The site on this target, a putative bacterial Trp repressor, poses a mixed chemical problem. Its helices and loops set positively charged arginines among small hydroxyl-bearing side chains and a few hydrophobic ones, so a binder has to cover nonpolar surface while finding partners for the polar groups it shields from water. The structures and binding effects described here all come from computation, and none has been measured.

The target sequence is: MKSHNHSKRSNSHLMQAICSLKNEDEATAFFNDLCTPAELEAMADRWEVVPLLRKGLSYRTIHEQTGVSVTTITRVARCLSMGSGGYTLIAERLDQS

The starting design, a 92-residue minibinder, is: DDEDEEYDELVEFIKRAAGLDDDEFDYILNPFFDLLEENGLSHEDISDIDYDALVAIASIFEANGGGPFTKDELKDAFRDYAKREVKKLKAQ

Predicted structure:
């Protein structure tokens, strides 16, 4: 069983690895090794929903366009409203590019 | 953090108590979200109402020993909750 302090260090080490990625090719290779296909698909689904919610599309329209379950859509919406700000940070960064 | 875990636990509790898969849960929730969005509520307000509705519905399951609702009754319960919340907001 992992201690709370061990989990924080493990999370920090993972974030450091992610921050060292230099381009999309490296990110693809790293995440393909790190994740199962199902894990990567789940993360990609959540990210796909973010810009659609920011545009103000209804949950029904988002579901119709993406096939992503409404439960996932609402969870992403909660994170956009009440989360850590990470989705907004990256979405704004990509909009500027 | 603790609120996100509580949200996920409420969703899983209701799905398990009612014997629902993800598609069936979407079927139940679509009219609920449609009604809220049709009445012009922001996604932030909808997120709050969603959480409160999950708490209320989960409490009914706990009080009745694990599942008083059919799928259609549960859909109606969520939709009726949304109607009451919209009515409260319009009365302000």
């Amino acid at each position: 069983m992992k201690s709370h302090n061990h989990s924080k260090r493990s999370n920090s080490h993972l974030m450091q690895a992610i921050c060292s990625l230099k381009n999309e090719d490296e990110a693809t290779a790293f995440f393909n090794d790190l994740c199962t296909p199902a894990e990567l698909e789940a993360m990609a689904d959540r990210w796909e929903v973010v810009p659609l919610l920011r545009k103000g599309l209804s949950y029904r329209t988002i579901h119709e366009q993406t096939g992503v379950s409404v439960t996932t859509i609402t969870r992403v919406a909660r994170c956009l409203s009440m989360g850590s700000g990470g989705y907004t940070l990256i979405a704004e960064r990509l909009d500027q590019s | 953090d603790d609120e996100d875990e509580e949200y996920d636990e409420l969703v899983e509790f209701i799905k398990r108590a009612a014997g629902l898969d993800d598609d069936e849960f979407d079927y139940i929730l679509n009219p609920f979200f449609d009604l809220l969005e049709e009445n012009g509520l922001s996604h932030e307000d909808i997120s709050d109402i969603d959480y409160d509705a999950l708490v209320a519905i989960a409490s009914i399951f706990e009080a009745n020993g694990g599942g008083p609702f059919t799928k259609d009754e549960l859909k109606d319960a969520f939709r009726d909750y949304a109607k009451r919340e919209v009515k409260k907001l319009k009365a302000q």

Three binder helices meet the site. Helix 1 lies along target T71, T74, R75 and R78, helix 2 spans target S58 to R60 and S69 to T74, and helix 3 reaches target G56, Y59 and S81. Every replacement is made in the binder, and each round is compared with the parent, the best design up to that point.

Round 1 makes D4->Q and Y7->E in helix 1. D4 only grazes target R75, while Y7 hydrogen-bonds to target T74 and rests against R78. The pair is predicted to be harmful, and the parent stays. The variant cannot be placed reliably on the target. Losing the aromatic ring is a plausible cause, though the two replacements are not tested apart.

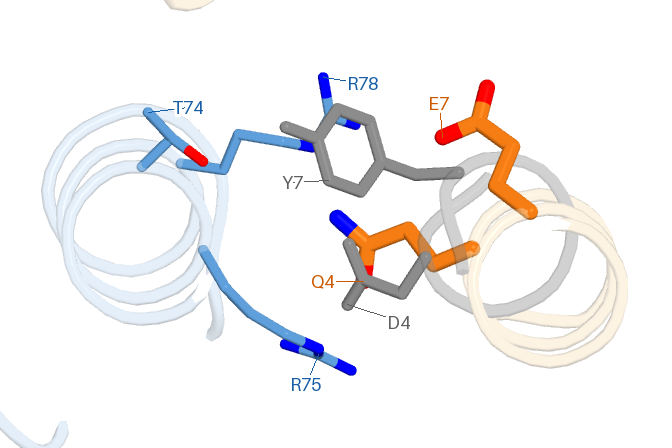
Y7->E and D4->Q overlaid on the parent's pose near target T74, R75 and R78, with old side chains gray, new ones orange and target residues blue. These views use one predicted model apiece and draw its polar contacts as dashes; a bond that most other predictions lack is treated as absent in the text.

Round 2 tries D22->Q in helix 2 and D48->N in helix 3. D22 has no lasting contact with the target, and D48 just brushes target M82. Predicted affinity rises, and both are carried forward. Q22 reaches target S69, and N48 sits lightly by target R78. Elsewhere, binder E3 gains a salt bridge to R78, and binder F25 and N30 meet target T71 and R60, while binder Y7 leaves R78 and H43 leaves target G56. The gain may reflect this wider resettling as much as either amide.

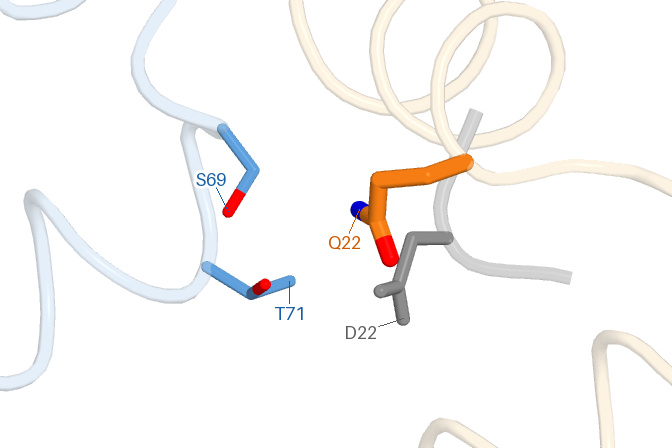
D22->Q beside target S69 and T71.

Round 3 changes helix 3 with H43->N, S47->G and D50->L. In the parent, H43 leans on target Y59, S47 lies against target R78, and D50 hydrogen-bonds to target T74. The set is computed to be unfavorable and is dropped. N43 adds backbone hydrogen bonds with target L57 and Y59, but G47 makes only faint contacts and L50 touches T74 without bonding to it. Binder Y7 also loses its bond to T74. These losses, and glycine's tendency to loosen a helix, may outweigh what the asparagine adds.

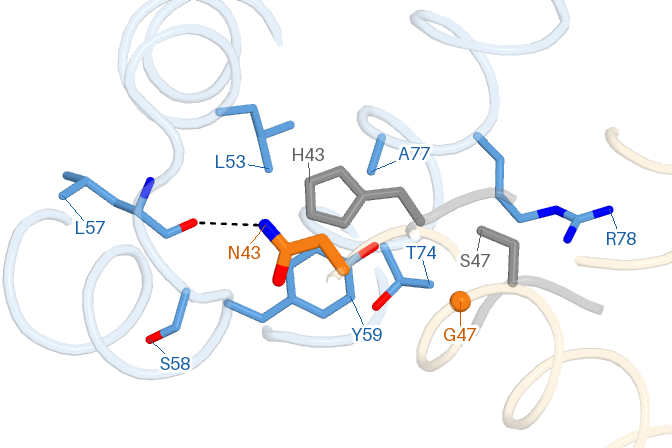
H43->N and S47->G among target L53, L57, S58, Y59, T74, A77 and R78.

Round 4 pairs E44->L with Y51->F, both in helix 3. E44 lies against target M82, and Y51 has no regular partner on the target. Predicted affinity falls sharply, so the parent stands. No dependable arrangement of the complex emerges. Both replacements remove polar groups, but their shares of the loss cannot be separated here.

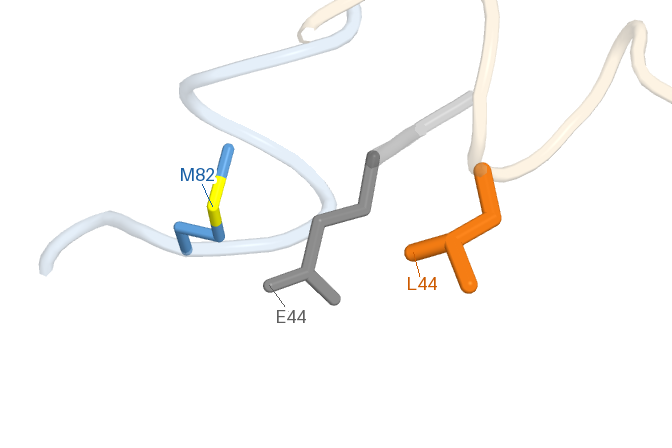
E44->L overlaid on the parent's pose next to target M82.

In round 5, helix 2 receives F33->A and E37->R. F33 is nestled among target Y59, V70 and T74, while E37 contacts target S58 and Y59 and hydrogen-bonds to the Y59 backbone. This combination is predicted to be very harmful and is discarded. The binder's placement becomes uncertain. Alanine is too small to fill the space of a phenyl ring, so a cavity in the middle of the interface is a likely explanation.

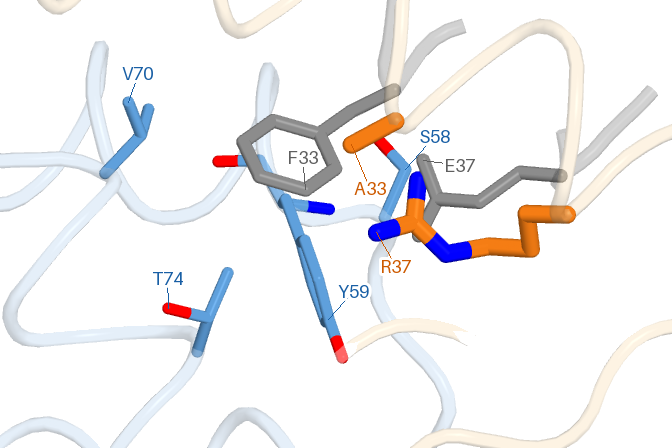
F33->A and E37->R overlaid on the parent's pose, with target S58, Y59, V70 and T74.

Round 6 combines E37->R with N30->L, also in helix 2. N30 touches target R60, and E37 holds the target Y59 backbone as before. The result is computed to be favorable and becomes the parent. L30 contacts both R60 and target V70, extending the nonpolar surface beside binder F33. R37 lies along target S58 and hydrogen-bonds to the backbone of target G56, a natural role for a long hydrogen-bond donor beside a loop. Binder D4 gains a salt bridge to target R78, although binder D50 loses its bond to target T74. Since arginine is tolerated here, F33->A is the likelier source of the loss in round 5.

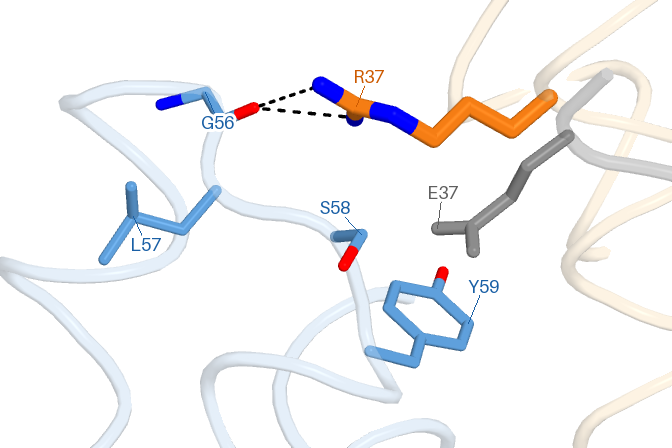
E37->R beside target G56, L57, S58 and Y59.

Round 7 tests D4->E in helix 1 and D26->N in helix 2. D4 is paired with target R78, and D26 contacts target H63, S69 and V70, hydrogen-bonding to the V70 backbone. Predicted affinity falls steeply, and neither is kept. E4 only skims target R75, R78 and C79, with no salt bridge. N26 keeps the backbone bond but loses H63, and binder R37 leaves target S58. A carboxylate may suit the backbone NH at the start of the V70 helix better than a neutral amide does, but the change at position 4 could also contribute.

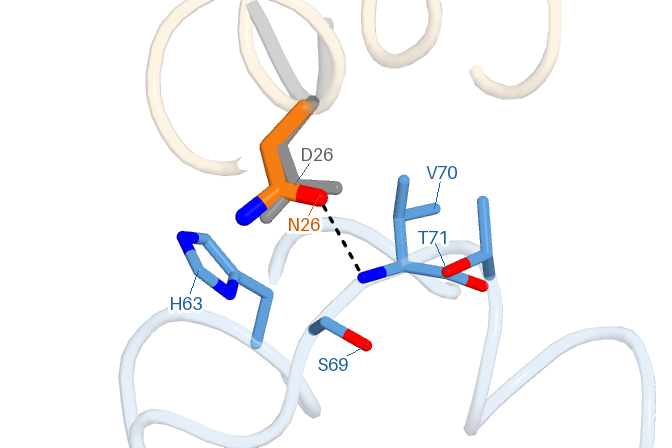
D26->N with target H63, S69, V70 and T71.

Round 8 brings H43->F and E44->D to helix 3. H43 is in slight contact with target L53, Y59 and S81, and E44 with S81. Together they are predicted to be harmless but no improvement, so the parent is retained. F43 settles against target L53, A77, L80 and S81, and D44 hydrogen-bonds to S81, while binder D26 loses target H63. The contacts do not explain why this fuller fit brings no gain.

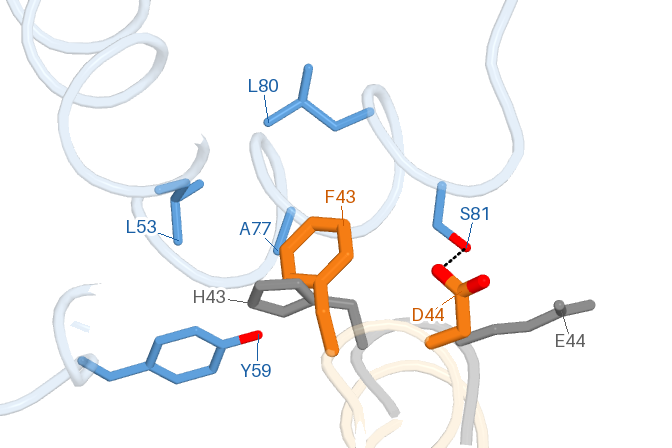
H43->F and E44->D near target L53, Y59, A77, L80 and S81.

Round 9 makes D4->Y and H43->N, replacing the salt bridge from D4 to target R78 and the loose contacts of H43 around target Y59. The pair is predicted to be helpful, and both enter the parent. Y4 lies against target R75 and C79, and binder Y7 also comes to rest on R75; aromatic rings are good partners for arginine's flat guanidinium group. N43 again forms backbone hydrogen bonds with target L57 and Y59, while binder S47 bonds to Y59 through backbone and binder E44 moves against target S81. Either replacement could carry the gain, but the result suggests that the loss in round 3 comes from the asparagine's companions.

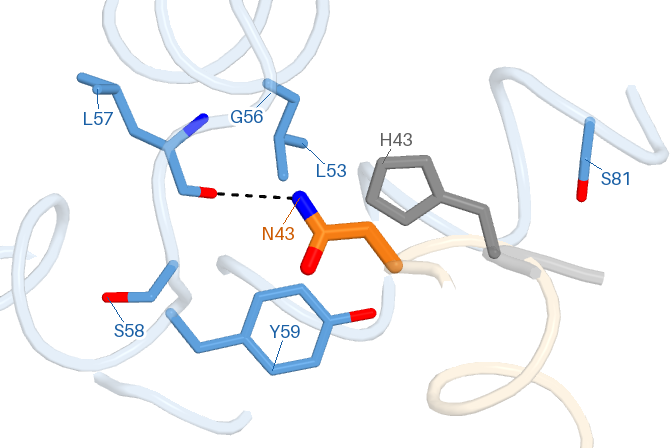
H43->N among target L53, G56, L57, S58, Y59 and S81.

Round 10 introduces G19->N in a loop, F25->L in helix 2 and L54->A in helix 3. Only F25 has a consistent target partner, T71. Predicted affinity rises, and all three are adopted. L25 is more weakly engaged with T71, N19 and A54 stay clear of the target, and binder L29 loses contact with target V70. The interface contacts do not account for the gain, which may arise within the binder's own fold.

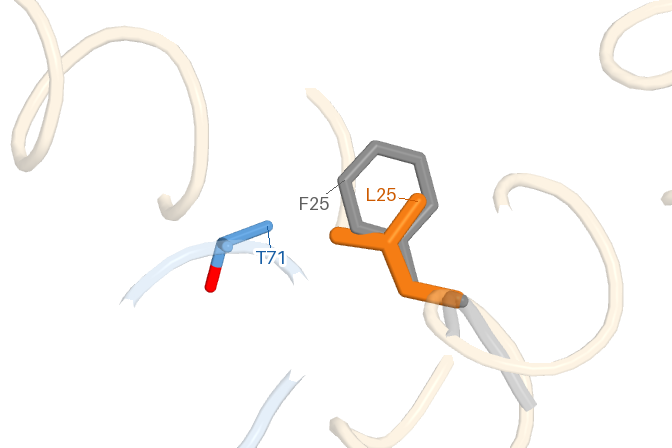
F25->L next to target T71.

Round 11 joins A18->S in helix 1 to E44->L. A18 is off the interface, and E44 rests against target S81. The variant is computed to be strongly unfavorable and is set aside. Its position on the target cannot be established. The shared replacement with round 4 casts suspicion on leucine at 44, although serine could also weaken helix 1.

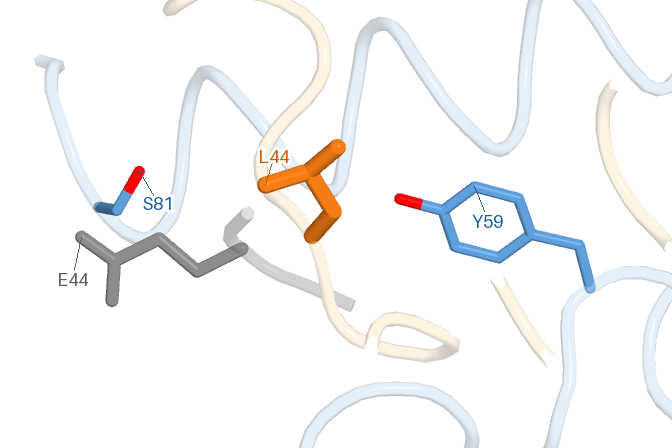
E44->L overlaid on the parent's pose near target Y59 and S81.

Round 12 tries D50->L with V86->I in helix 4. In this parent D50 both touches target T74 and hydrogen-bonds to it, while V86 is away from the target. Predicted affinity falls a long way, leaving the parent in place. L50 keeps the contact but cannot bond to the threonine hydroxyl. Binder S47 loses its bond to target Y59, and binder L29 returns to target V70. As in round 3, a polar partner for T74 seems preferable to a nonpolar cover.

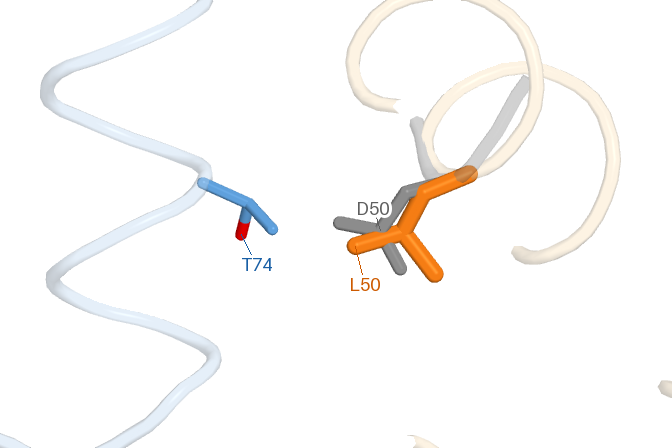
D50->L against target T74.

Round 13 puts E44->L and D50->L together, removing the acids that face target S81 and T74. This is predicted to be very harmful, and the parent is unchanged. L44 touches target S81 and M82, and L50 touches T74, but the T74 hydrogen bond is gone and binder S47 loses its hold on target Y59 and A77. The extra hydrophobic contact apparently cannot repay the loss of polar interactions and of negative charge near an arginine-rich surface.

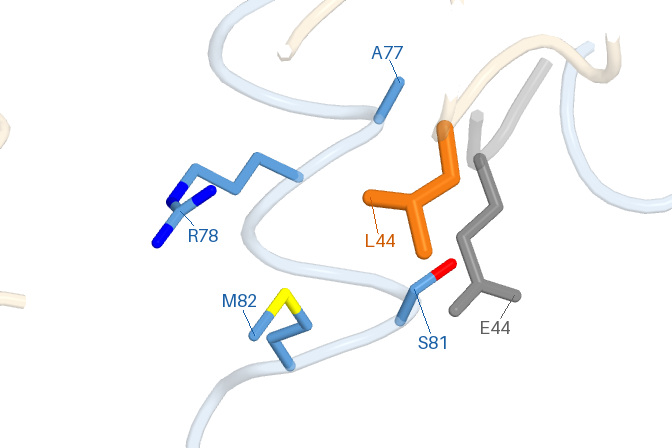
E44->L with target A77, R78, S81 and M82.

Round 14 makes P31->D in helix 2 along with E44->L and D50->L. P31 lies at the fringe of target R60, and the two acids face target S81 and T74. Again the variant is computed to be strongly unfavorable and is not kept. D31 forms a salt bridge with R60 and binder L30 reaches target Y59, but the leucines leave the hydrogen bonds of binder positions 47 and 50 broken. A new ion pair on helix 2 does not appear to compensate for changes on helix 3.

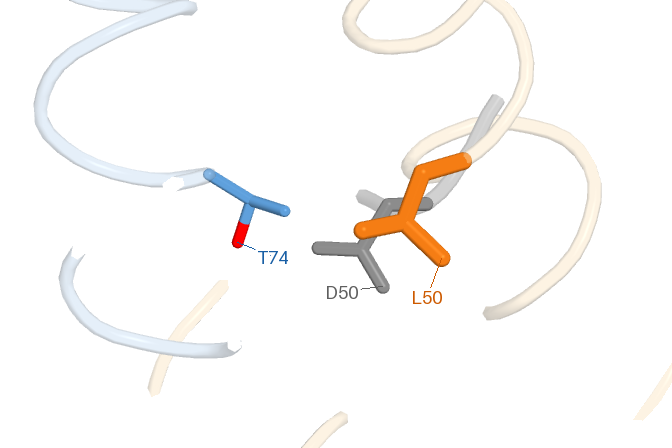
D50->L beside target T74.

Round 15 combines D50->L with Y51->F. D50 is bonded to target T74, and Y51 now lies against target R78. A large fall in predicted affinity keeps the parent in place. F51 preserves the R78 contact, but L50 offers T74 no hydrogen bond, and binder F33 also loses touch with T74. Binder Y7 gains a bond to the target T71 backbone. Poorer complementarity around T74 is a reasonable reading.

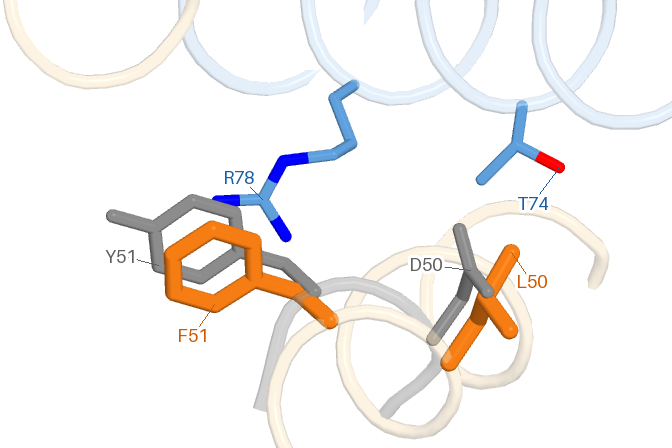
D50->L and Y51->F facing target T74 and R78.

Round 16 makes D26->S and D34->L in helix 2. D26 contacts target S69 and V70 and bonds to the V70 backbone, while D34 forms a salt bridge with target R60. The pair is predicted to be severely harmful and is rejected. The complex has no well-defined arrangement. Serine is shorter and uncharged, and leucine cannot form an ion pair, so helix 2 probably loses polar anchoring on both sides of binder F33.

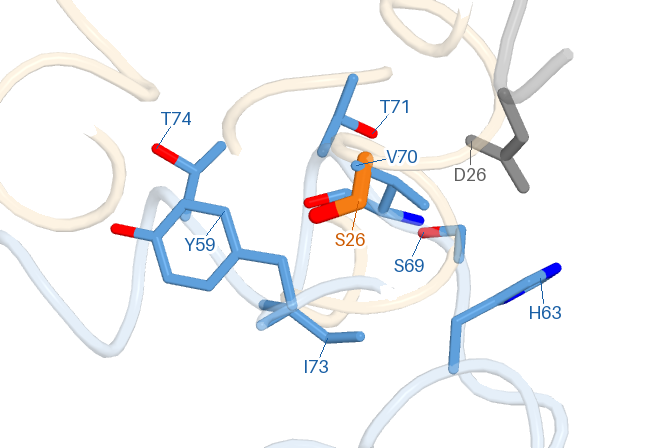
D26->S overlaid on the parent's pose among target Y59, H63, S69, V70, T71, I73 and T74.

Round 17 applies E44->L and Y51->F to the current parent, where E44 meets target S81 and Y51 meets target R78. Predicted affinity falls sharply, and neither is carried forward. L44 stays against S81, but F51 only grazes R78, and binder S47 and D50 lose their hydrogen bonds to target Y59 and T74. Leucine at 44 may shift helix 3 enough to disturb bonds farther along it.

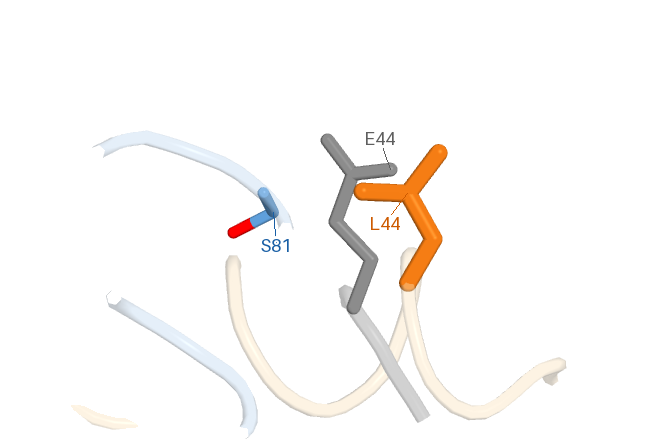
E44->L next to target S81.

Round 18 pairs Y51->F with L89->I in helix 4. Y51 lies against target R78, and L89 is outside the interface. The change is computed to be unfavorable, so the parent remains. F51 still meets R78, and I89 does not engage the target, leaving the loss unexplained by contacts. The missing hydroxyl or a change in helix 4 could be responsible. The fall is smaller than when Y51->F accompanies E44->L or D50->L, which suggests that those leucines add their own cost.

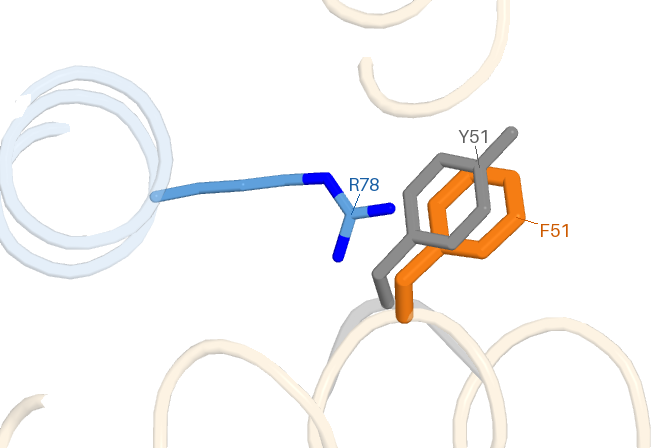
Y51->F against target R78.

The best design overall comes from round 10. It carries D4->Y, G19->N, D22->Q, F25->L, N30->L, E37->R, H43->N, D48->N and L54->A, has a confidently modelled interface, and is predicted to bind far better than the starting design.

Its sequence is: DDEYEEYDELVEFIKRAANLDQDELDYILLPFFDLLRENGLSNEDISNIDYDAAVAIASIFEANGGGPFTKDELKDAFRDYAKREVKKLKAQ

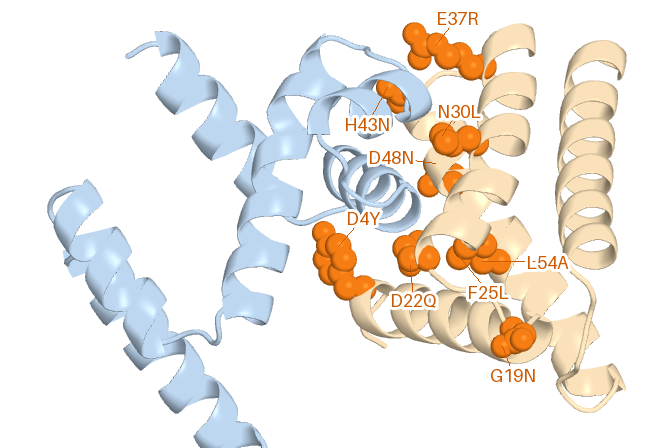
The whole final complex, with the target pale blue, the binder pale orange and side chains that differ from the start shown as orange spheres.

The predictions favor a compact hydrophobic center ringed by polar contacts, with the caution that every replacement is tested in company. At the center, binder F33 supplies a large ring for target Y59, V70 and T74, supported by L30 and I46. The target backbone from G56 to Y59 suits hydrogen-bonding residues, here binder R37 and N43. Target S69 to T71 takes an aspartate at binder 26 and a glutamine at 22. The target arginines suit acids and aromatic rings together: R60 meets binder D34, R75 meets D8, Y4 and Y7, and R78 meets E3 and Y51 along with the amide of N48.

On helix 3, the predictions favor an acid at 44 beside target S81 and an aspartate at 50 beside target T74. They argue against leucine at either position, since every variant carrying one is computed to be unfavorable. They also discourage shrinking binder F33, neutralizing D26, and, less certainly, replacing Y7, D34 or Y51. More contact alone is a poor guide on this surface, and added nonpolar bulk looks most promising where it leaves the surrounding hydrogen bonds and charges satisfied.